# Changing a minibinder against a glycosyl transferase

The target is a family 2 glycosyl transferase from Winogradskyella sediminis.

Target sequence: MHVGLIIVFNHFKDSQLKSDFITSLKALHNIKICLVCNSNDDIVLEQLNEIAYHGDHIAVVSTKRTKSTSSAVKAGARYVYNHYNLKYVGYIADFSSLESFEFVKKFESHQQTIITLIKEEIAAKKVKQTYYQSLFSIPKHLDKVLAMSQKIS

Starting binder sequence: NKKREFLRLFRFIKKALKRELRSLYYNDGLSRKKYERYIDFISSYEAFDEEDVKEFFRDFLDLFEDDDDDDFADKFLDFAFELYYEFKRALR

The two are predicted to dock like this:
């Protein structure tokens, strides 16, 4: 409800979507998920629509042709911003099967800590907040959070 | 008063969008066909409540996501969504 997750599929050479991954996305009831098909490949788009079928919190956006990674993330961000009232939207800019699945799992585990870090980063800014300022890279912020845990421990 | 303020704010959004689009047309090489199509879409749209504005921006996304000039589309969409953000803040 309060957090969004954007996953961009630039190249989807793996024809296998693991049922475990789909189950993991379906279980994220409190997160609005936007799958971005960054291509004109109808096969990829249909696969993403099949994932979205498993949950009413999962939407699909197509760029209809390959755009830059930044443009594809922004397409997802604009969709989520217009369709929901969310304050924080994390993104995975380039899906790869195993690495991206691990990022989703770790994001779920560290969600509160990541959101707290994002709140602090926004509060430290002296400029007017734009809708982009709550858009954050999940891998980058997981690295920050895990580095902080290693220092404390 | 709130409805009057809403209508005024939405008219301001449309005016700002048209002004930016004219600048892109005259200064940045936007084709006349695209300019006229996009001006017509913006000018013809009426909104009477927040759901109408959501619908406007949904249709706006559909229109500009199909544009084959990625740099133009992203630049104009960024401008539009900053206005949308300010509009929502002004209504709070």
């Amino acid at each position: 409800m309060h957090v969004g997750l954007i996953i961009v599929f630039n190249h989807f050479k793996d024809s296998q979507l693991k049922s475990d991954f789909i189950t993991s996305l379906k279980a994220l009831h409190n997160i609005k998920i936007c799958l971005v098909c960054n291509s004109n490949d109808d096969i990829v788009l249909e696969q993403l629509n099949e994932i979205a079928y498993h949950g009413d919190h999962i939407a699909v956006v197509s760029t209809k042709r390959t755009k830059s990674t930044s443009s594809a993330v922004k397409a997802g961000a604009r969709y989520v911003y217009n369709h929901y009232n969310l304050k924080y939207v994390g993104y995975i800019a380039d899906f790869s099967s195993l690495e991206s699945f691990e990022f989703v799992k770790k994001f779920e585990s560290h969600q509160q800590t990541i959101i707290t870090l994002i709140k602090e980063e926004i509060a430290a800014k002296k400029v007017k907040q734009t809708y982009y300022q709550s858009l954050f890279s999940i891998p980058k912020h997981l690295d920050k959070v895990l580095a902080m845990s290693q220092k404390i421990s | 008063n709130k409805k009057r303020e809403f209508l005024r704010l939405f008219r301001f959004i449309k005016k700002a969008l048209k002004r930016e689009l004219r600048s892109l047309y005259y200064n940045d090489g936007l084709s006349r066909k695209k300019y006229e199509r996009y001006i017509d879409f913006i000018s013809s749209y009426e909104a009477f409540d927040e759901e109408d504005v959501k619908e406007f921006f949904r249709d706006f996304l559909d229109l500009f996501e199909d544009d084959d000039d990625d740099d133009f589309a992203d630049k104009f969409l960024d401008f539009a969504f900053e206005l949308y953000y300010e509009f929502k803040r002004a209504l709070r």

All structures and binding effects described here are computed estimates, and it would take experiments to confirm them.

## The aromatic face of helix 4

The first variant changed the binder's Phe81 to Tyr and was expected to reduce affinity. In the parent, meaning the best design so far, this ring lay against the target's Arg78, Tyr81, Asn82 and Tyr131. Tyrosine adds only a hydroxyl, yet the variant could not be placed reliably on the target. Burying that polar group may have been costly.

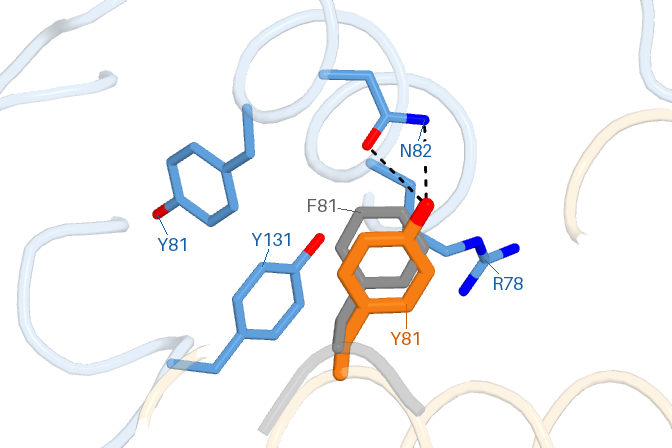
Binder Phe81 to Tyr, with the old side chain in gray, the new one in orange, and target Arg78, Tyr81, Asn82 and Tyr131 in blue. The close-ups each come from a single predicted structure, whose polar contacts are dashed; the discussion ignores those that don't recur across predictions.

With Phe81 to Ala, computed binding went down sharply, and the binder's position was again uncertain. A methyl group cannot span the surface that the ring covered, so this site probably needs a large nonpolar side chain.

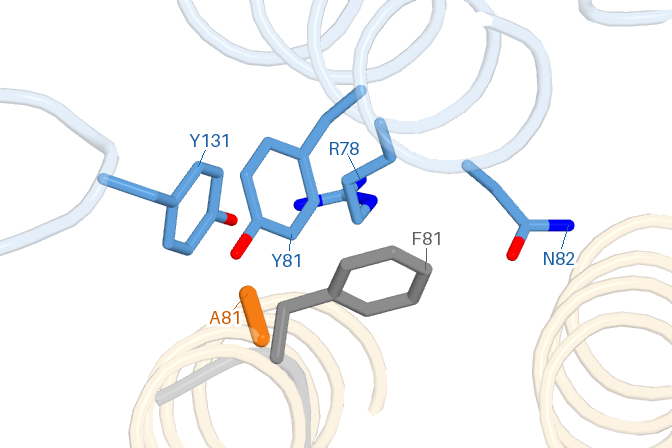
Binder Phe81 to Ala, laid onto the parent's pose, with target Arg78, Tyr81, Asn82 and Tyr131.

One turn along the helix, Tyr84 to Trp was computed to be unfavorable. The tyrosine had rested on the target's Tyr81 and Asn82 and hydrogen bonded to that asparagine. No dependable arrangement emerged with tryptophan, which is bulkier and holds its polar group elsewhere, perhaps spoiling both the fit and the bond.

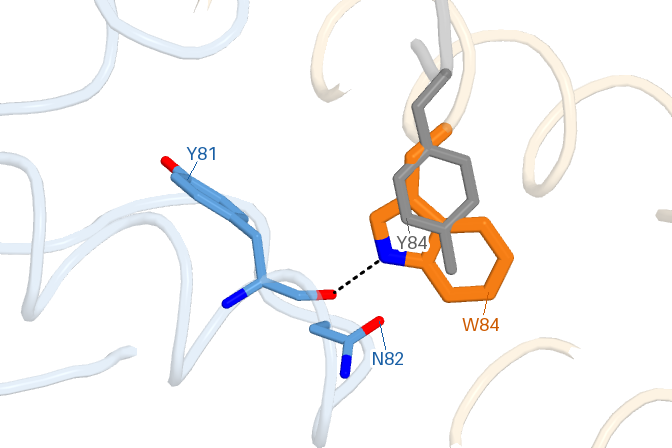
Binder Tyr84 to Trp, with target Tyr81 and Asn82.

## The loop between helices 3 and 4

Changing the binder's Asp68 to Pro was expected to enhance affinity. The aspartate had made a backbone hydrogen bond with the target's Arg65, which the proline only grazed. Elsewhere, binder Arg58 lost its hydrogen bond to target His83, and binder Phe81 lost touch with target Asn82. These losses do not explain the gain, though proline restricts the backbone and may have steadied the loop. This variant became the parent.

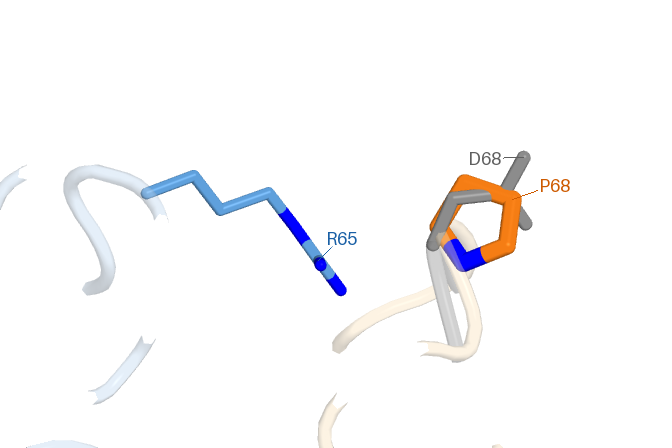
Binder Asp68 to Pro, with target Arg65.

## Back to the rings of helix 4

Phe81 to Tyr was tried again on the new parent, and it scored far below it in predicted binding. The phenylalanine now sat against the target's Arg78, Tyr81 and Tyr131, while the tyrosine version had no trustworthy placement. Seeing this in both backgrounds strengthened the inference that the site prefers a ring without a polar tip.

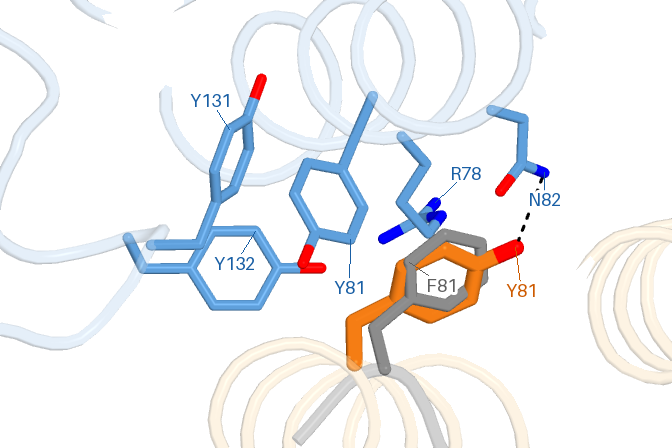
Binder Phe81 to Tyr, with target Arg78, Tyr81, Asn82, Tyr131 and Tyr132.

The binder's Tyr85 to Gln was expected to hurt considerably. Its ring had covered the target's Tyr81 and the loop residues Gln129, Thr130 and Tyr131. With glutamine, how the proteins met was left unresolved. A flexible amide is probably a poor substitute for a broad, flat surface beside the target's tyrosines.

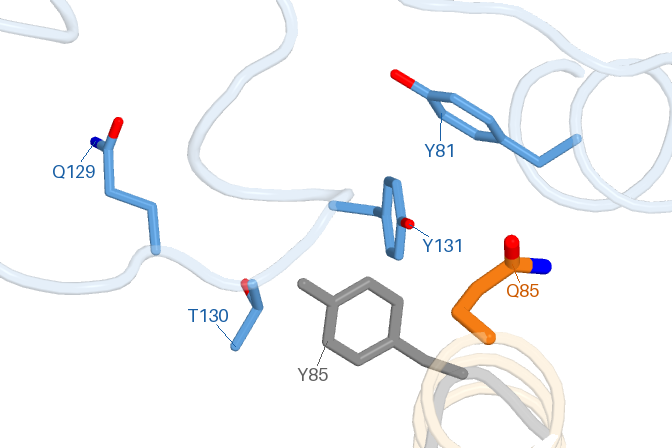
Binder Tyr85 to Gln, with target Tyr81, Gln129, Thr130 and Tyr131.

## Around the target's Lys67 and Arg78

In helix 3 of the binder, Glu65 to Leu brought a large drop in computed binding. The glutamate had formed a salt bridge with the target's Lys67 and a backbone hydrogen bond with the target's Arg65. Leucine gave no clear binding geometry, plausibly because it removed a negative charge facing a positive patch.

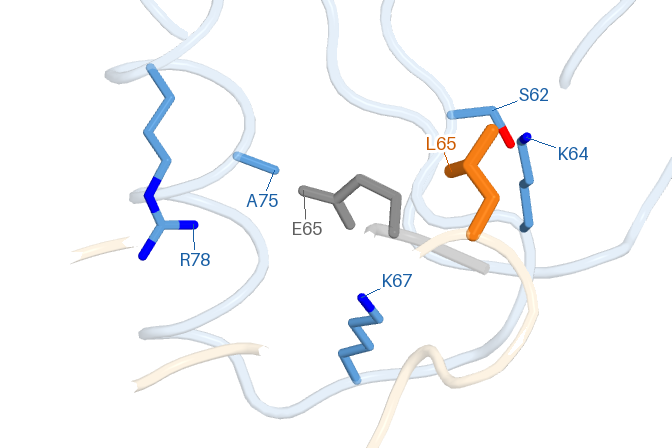
Binder Glu65 to Leu, laid onto the parent's pose, with target Ser62, Lys64, Lys67, Ala75 and Arg78.

Asp74 to Glu, in the binder's helix 4, was computed to be strongly unfavorable. The aspartate had hydrogen bonded to the target's Ser71 and held the target's Arg78 through a salt bridge and a backbone hydrogen bond. Glutamate kept the charge, but the modelled complex became unreliable. Its extra methylene may have carried the carboxylate past its partners, suggesting that reach matters here.

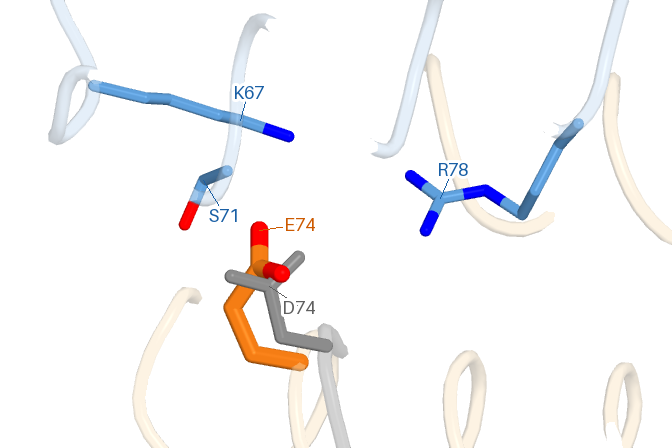
Binder Asp74 to Glu, with target Lys67, Ser71 and Arg78.

The next variant, Asp78 to Phe, was expected to reduce affinity greatly. This binder aspartate had made salt bridges with the target's Lys74 and Arg78, and the complex was poorly defined without it. Although target tyrosines lie nearby, a ring probably could not make up for leaving those positive charges without their shared partner.

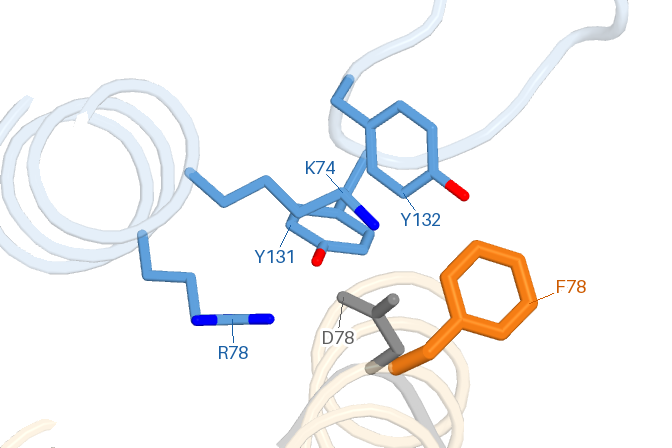
Binder Asp78 to Phe, laid onto the parent's pose, with target Lys74, Arg78, Tyr131 and Tyr132.

Computed binding also fell steeply when the binder's Leu77 was changed to Ala. The leucine had leaned on the target's Arg78, and the alanine variant found no convincing position. Arginine has a hydrocarbon stem and a flat end that nonpolar groups can rest against, and alanine was probably too short to supply that cover.

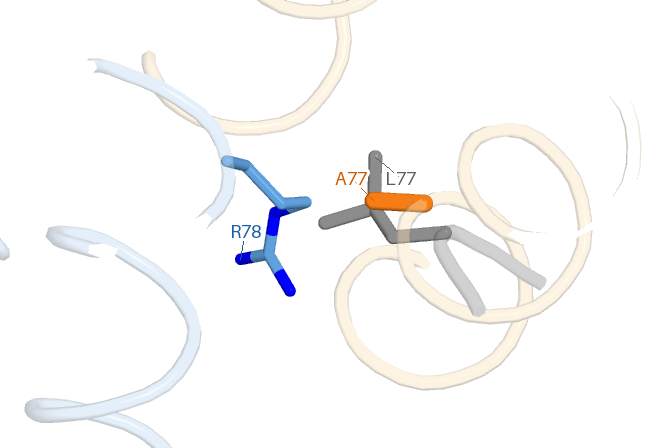
Binder Leu77 to Ala, with target Arg78.

## Helix 3 opposite Asn82 and His83

Changing the binder's Arg58 to Asp was computed to be favorable. The arginine had only brushed the target's Asn82 and His83, whereas the aspartate hydrogen bonded to both. A short polar side chain seems to suit this spot better than a long, flexible cation. The gain came even though binder Glu65 lost its salt bridge with target Lys67. Asp58 joined Pro68 in the new parent.

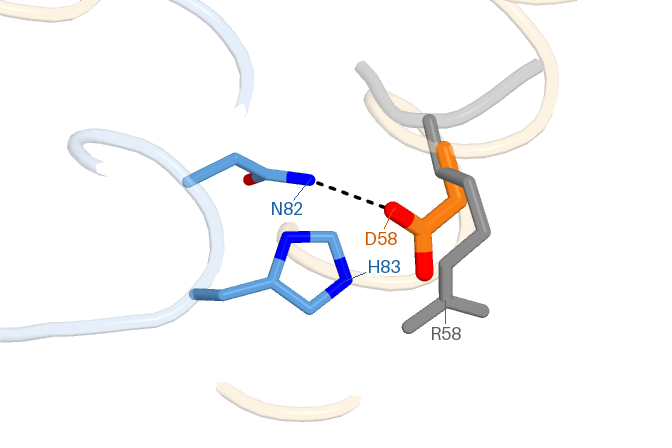
Binder Arg58 to Asp, with target Asn82 and His83.

## Arg78 again, and the Thr130 loop

The binder's Glu65 to Arg scored far below this parent in modelled binding. By now the glutamate formed a salt bridge with the target's Arg78 and a backbone hydrogen bond with the target's Lys67. Reversing the charge left the binder's orientation in doubt, likely through repulsion. Together with the leucine result, this pointed to a preference for an acid here, even though its partner shifted.

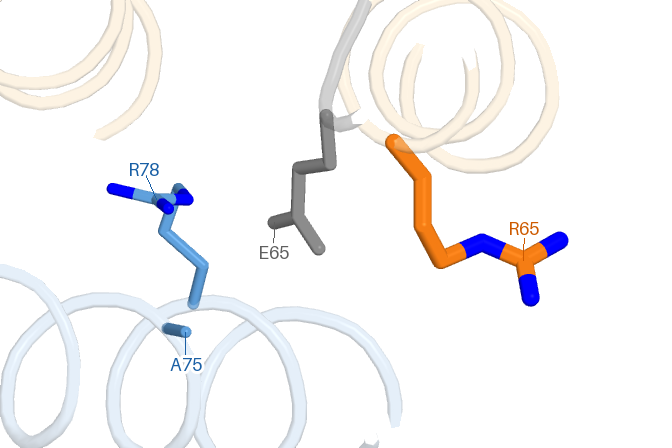
Binder Glu65 to Arg, with target Ala75 and Arg78.

Leu77 to Phe was expected to hurt a great deal. The binder's leucine still lay against the target's Arg78, and no firm arrangement was found with the ring in its place. Since alanine had also fared badly, the position appears to need a particular size and shape as well as a nonpolar surface.

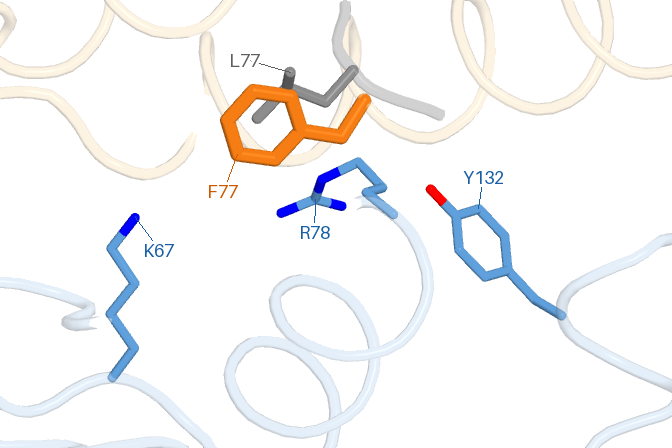
Binder Leu77 to Phe, laid onto the parent's pose, with target Lys67, Arg78 and Tyr132.

For the binder's Glu82 to Asn, computed binding went far down. The glutamate had simply rested against the target's Thr130, and the asparagine variant could not be positioned with any certainty. So modest a contact does not readily explain the size of the effect. Shorter reach, lost charge and asparagine's weaker tendency to form helices could all have contributed.

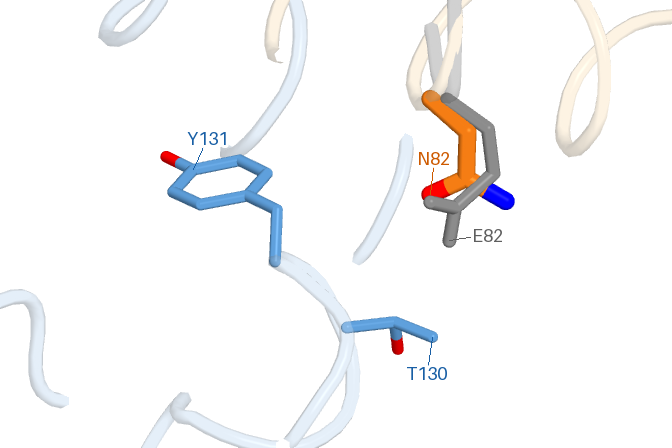
Binder Glu82 to Asn, with target Thr130 and Tyr131.

## Positions 58 and 54 on helix 3

Changing the binder's Asp58 to Ser left computed binding about level. Serine kept a hydrogen bond to the target's Asn82 but lacked the aspartate's bond to His83. This suggests that neither the negative charge nor the histidine bond was essential, and that a small group able to bond with the asparagine was enough. The parent kept Asp58.

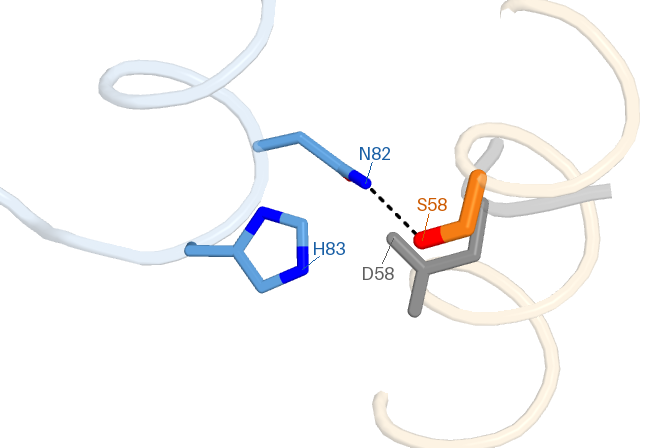
Binder Asp58 to Ser, with target Asn82 and His83.

A turn earlier in the binder's helix, Lys54 to Gly was computed to be highly unfavorable. The lysine had lain against the target's His83 and made a backbone hydrogen bond with the target's Asn82. With glycine, the docking was ambiguous. Removing the side chain takes away that packing, and glycine may also have loosened the helix.

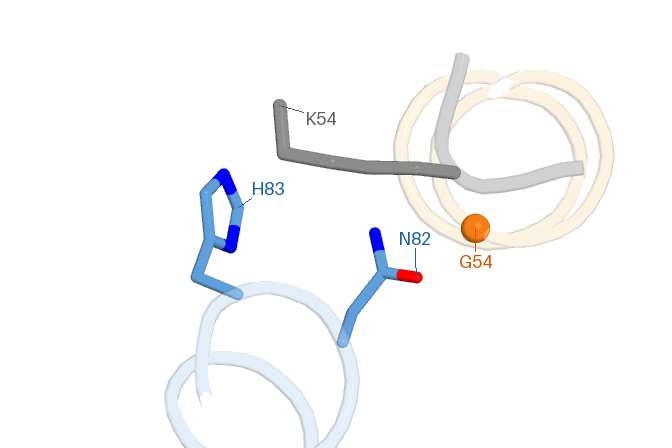
Binder Lys54 to Gly, laid onto the parent's pose, with target Asn82 and His83.

Lys54 to Phe was likewise expected to cut affinity substantially, and it yielded no credible placement. Bulk alone therefore did not seem to replace the lysine beside the target's Asn82 and His83. Its slender, flexible chain, its charged tip or both may matter, and these variants could not separate the possibilities.

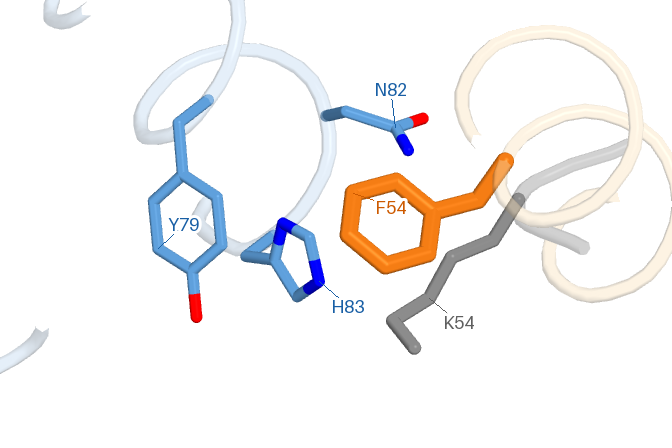
Binder Lys54 to Phe, laid onto the parent's pose, with target Tyr79, Asn82 and His83.

## The start of helix 4

The binder's Asp70 to Glu was expected to help. The aspartate had formed a salt bridge with the target's Arg65 and touched Lys67. Glutamate gave up that bridge, lay against the target's Lys67 and Ser71, and hydrogen bonded to Ser68, including its backbone. The extra length probably brought this part of the target loop within reach.

Nearby contacts shifted too. Binder Asp62 gained a backbone hydrogen bond with target Lys64, while binder Asp66 lost its salt bridge to that lysine. A backbone hydrogen bond with target Arg65 passed from binder Asp67 to Asp66. The change was kept.

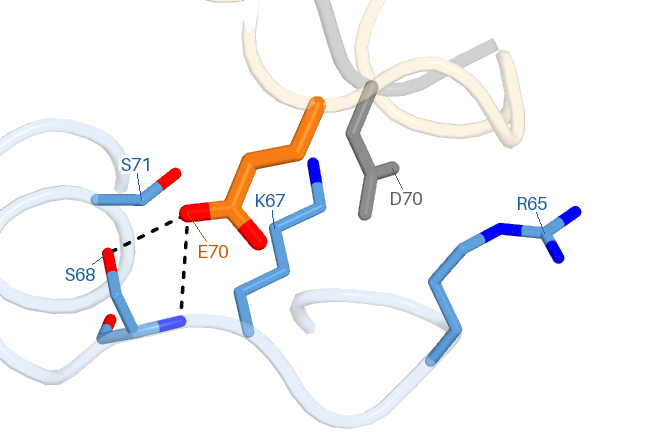
Binder Asp70 to Glu, with target Arg65, Lys67, Ser68 and Ser71.

## The whole interface

The best design combined Asp68 to Pro, Arg58 to Asp and Asp70 to Glu. It scored far above the starting binder in predicted binding, and its interface was modelled with confidence.

Final binder sequence: NKKREFLRLFRFIKKALKRELRSLYYNDGLSRKKYERYIDFISSYEAFDEEDVKEFFDDFLDLFEDDPDEDFADKFLDFAFELYYEFKRALR

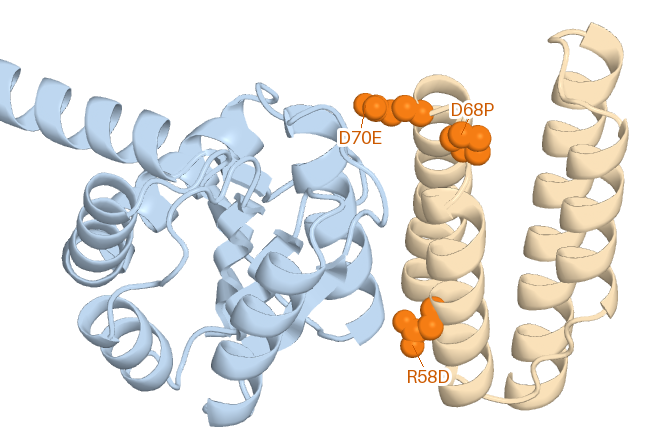
The final complex, with the target in pale blue, the binder in pale orange, and side chains that differ from the start as orange spheres.

## What this target wants from a binder

The predictions favor a binder that surrounds the target's Arg78 with both acids and nonpolar side chains. Binder Asp74 and Asp78 supplied salt bridges, with Asp78 also reaching target Lys74, while binder Leu61, Leu77 and Phe81 provided packing. Next to them, binder Phe81, Tyr84 and Tyr85 covered the patch formed by the target's Tyr81, Asn82 and Tyr131. Binder Glu82 was best left in place against the Thr130 loop.

Toward the target's Asn82 and His83, the models prefer lysine at binder position 54 and a short polar residue at 58, where Asp and Ser did about equally well. Along the target's loop from Lys64 to Ser68, they favor an acidic stretch of binder that includes Glu65 and Glu70, with proline at 68.

The predictions argue against removing or reversing the charge at binder position 65, putting a ring at 54 or 78, or a glycine at 54. They also disfavor resizing Leu77, shrinking Phe81 or giving it a hydroxyl, enlarging Tyr84, and removing the ring of Tyr85. Even conservative changes depended on location: Asp to Glu was expected to help at binder position 70 and to hurt badly at 74, so each acid's length likely has to match the distance to its partners.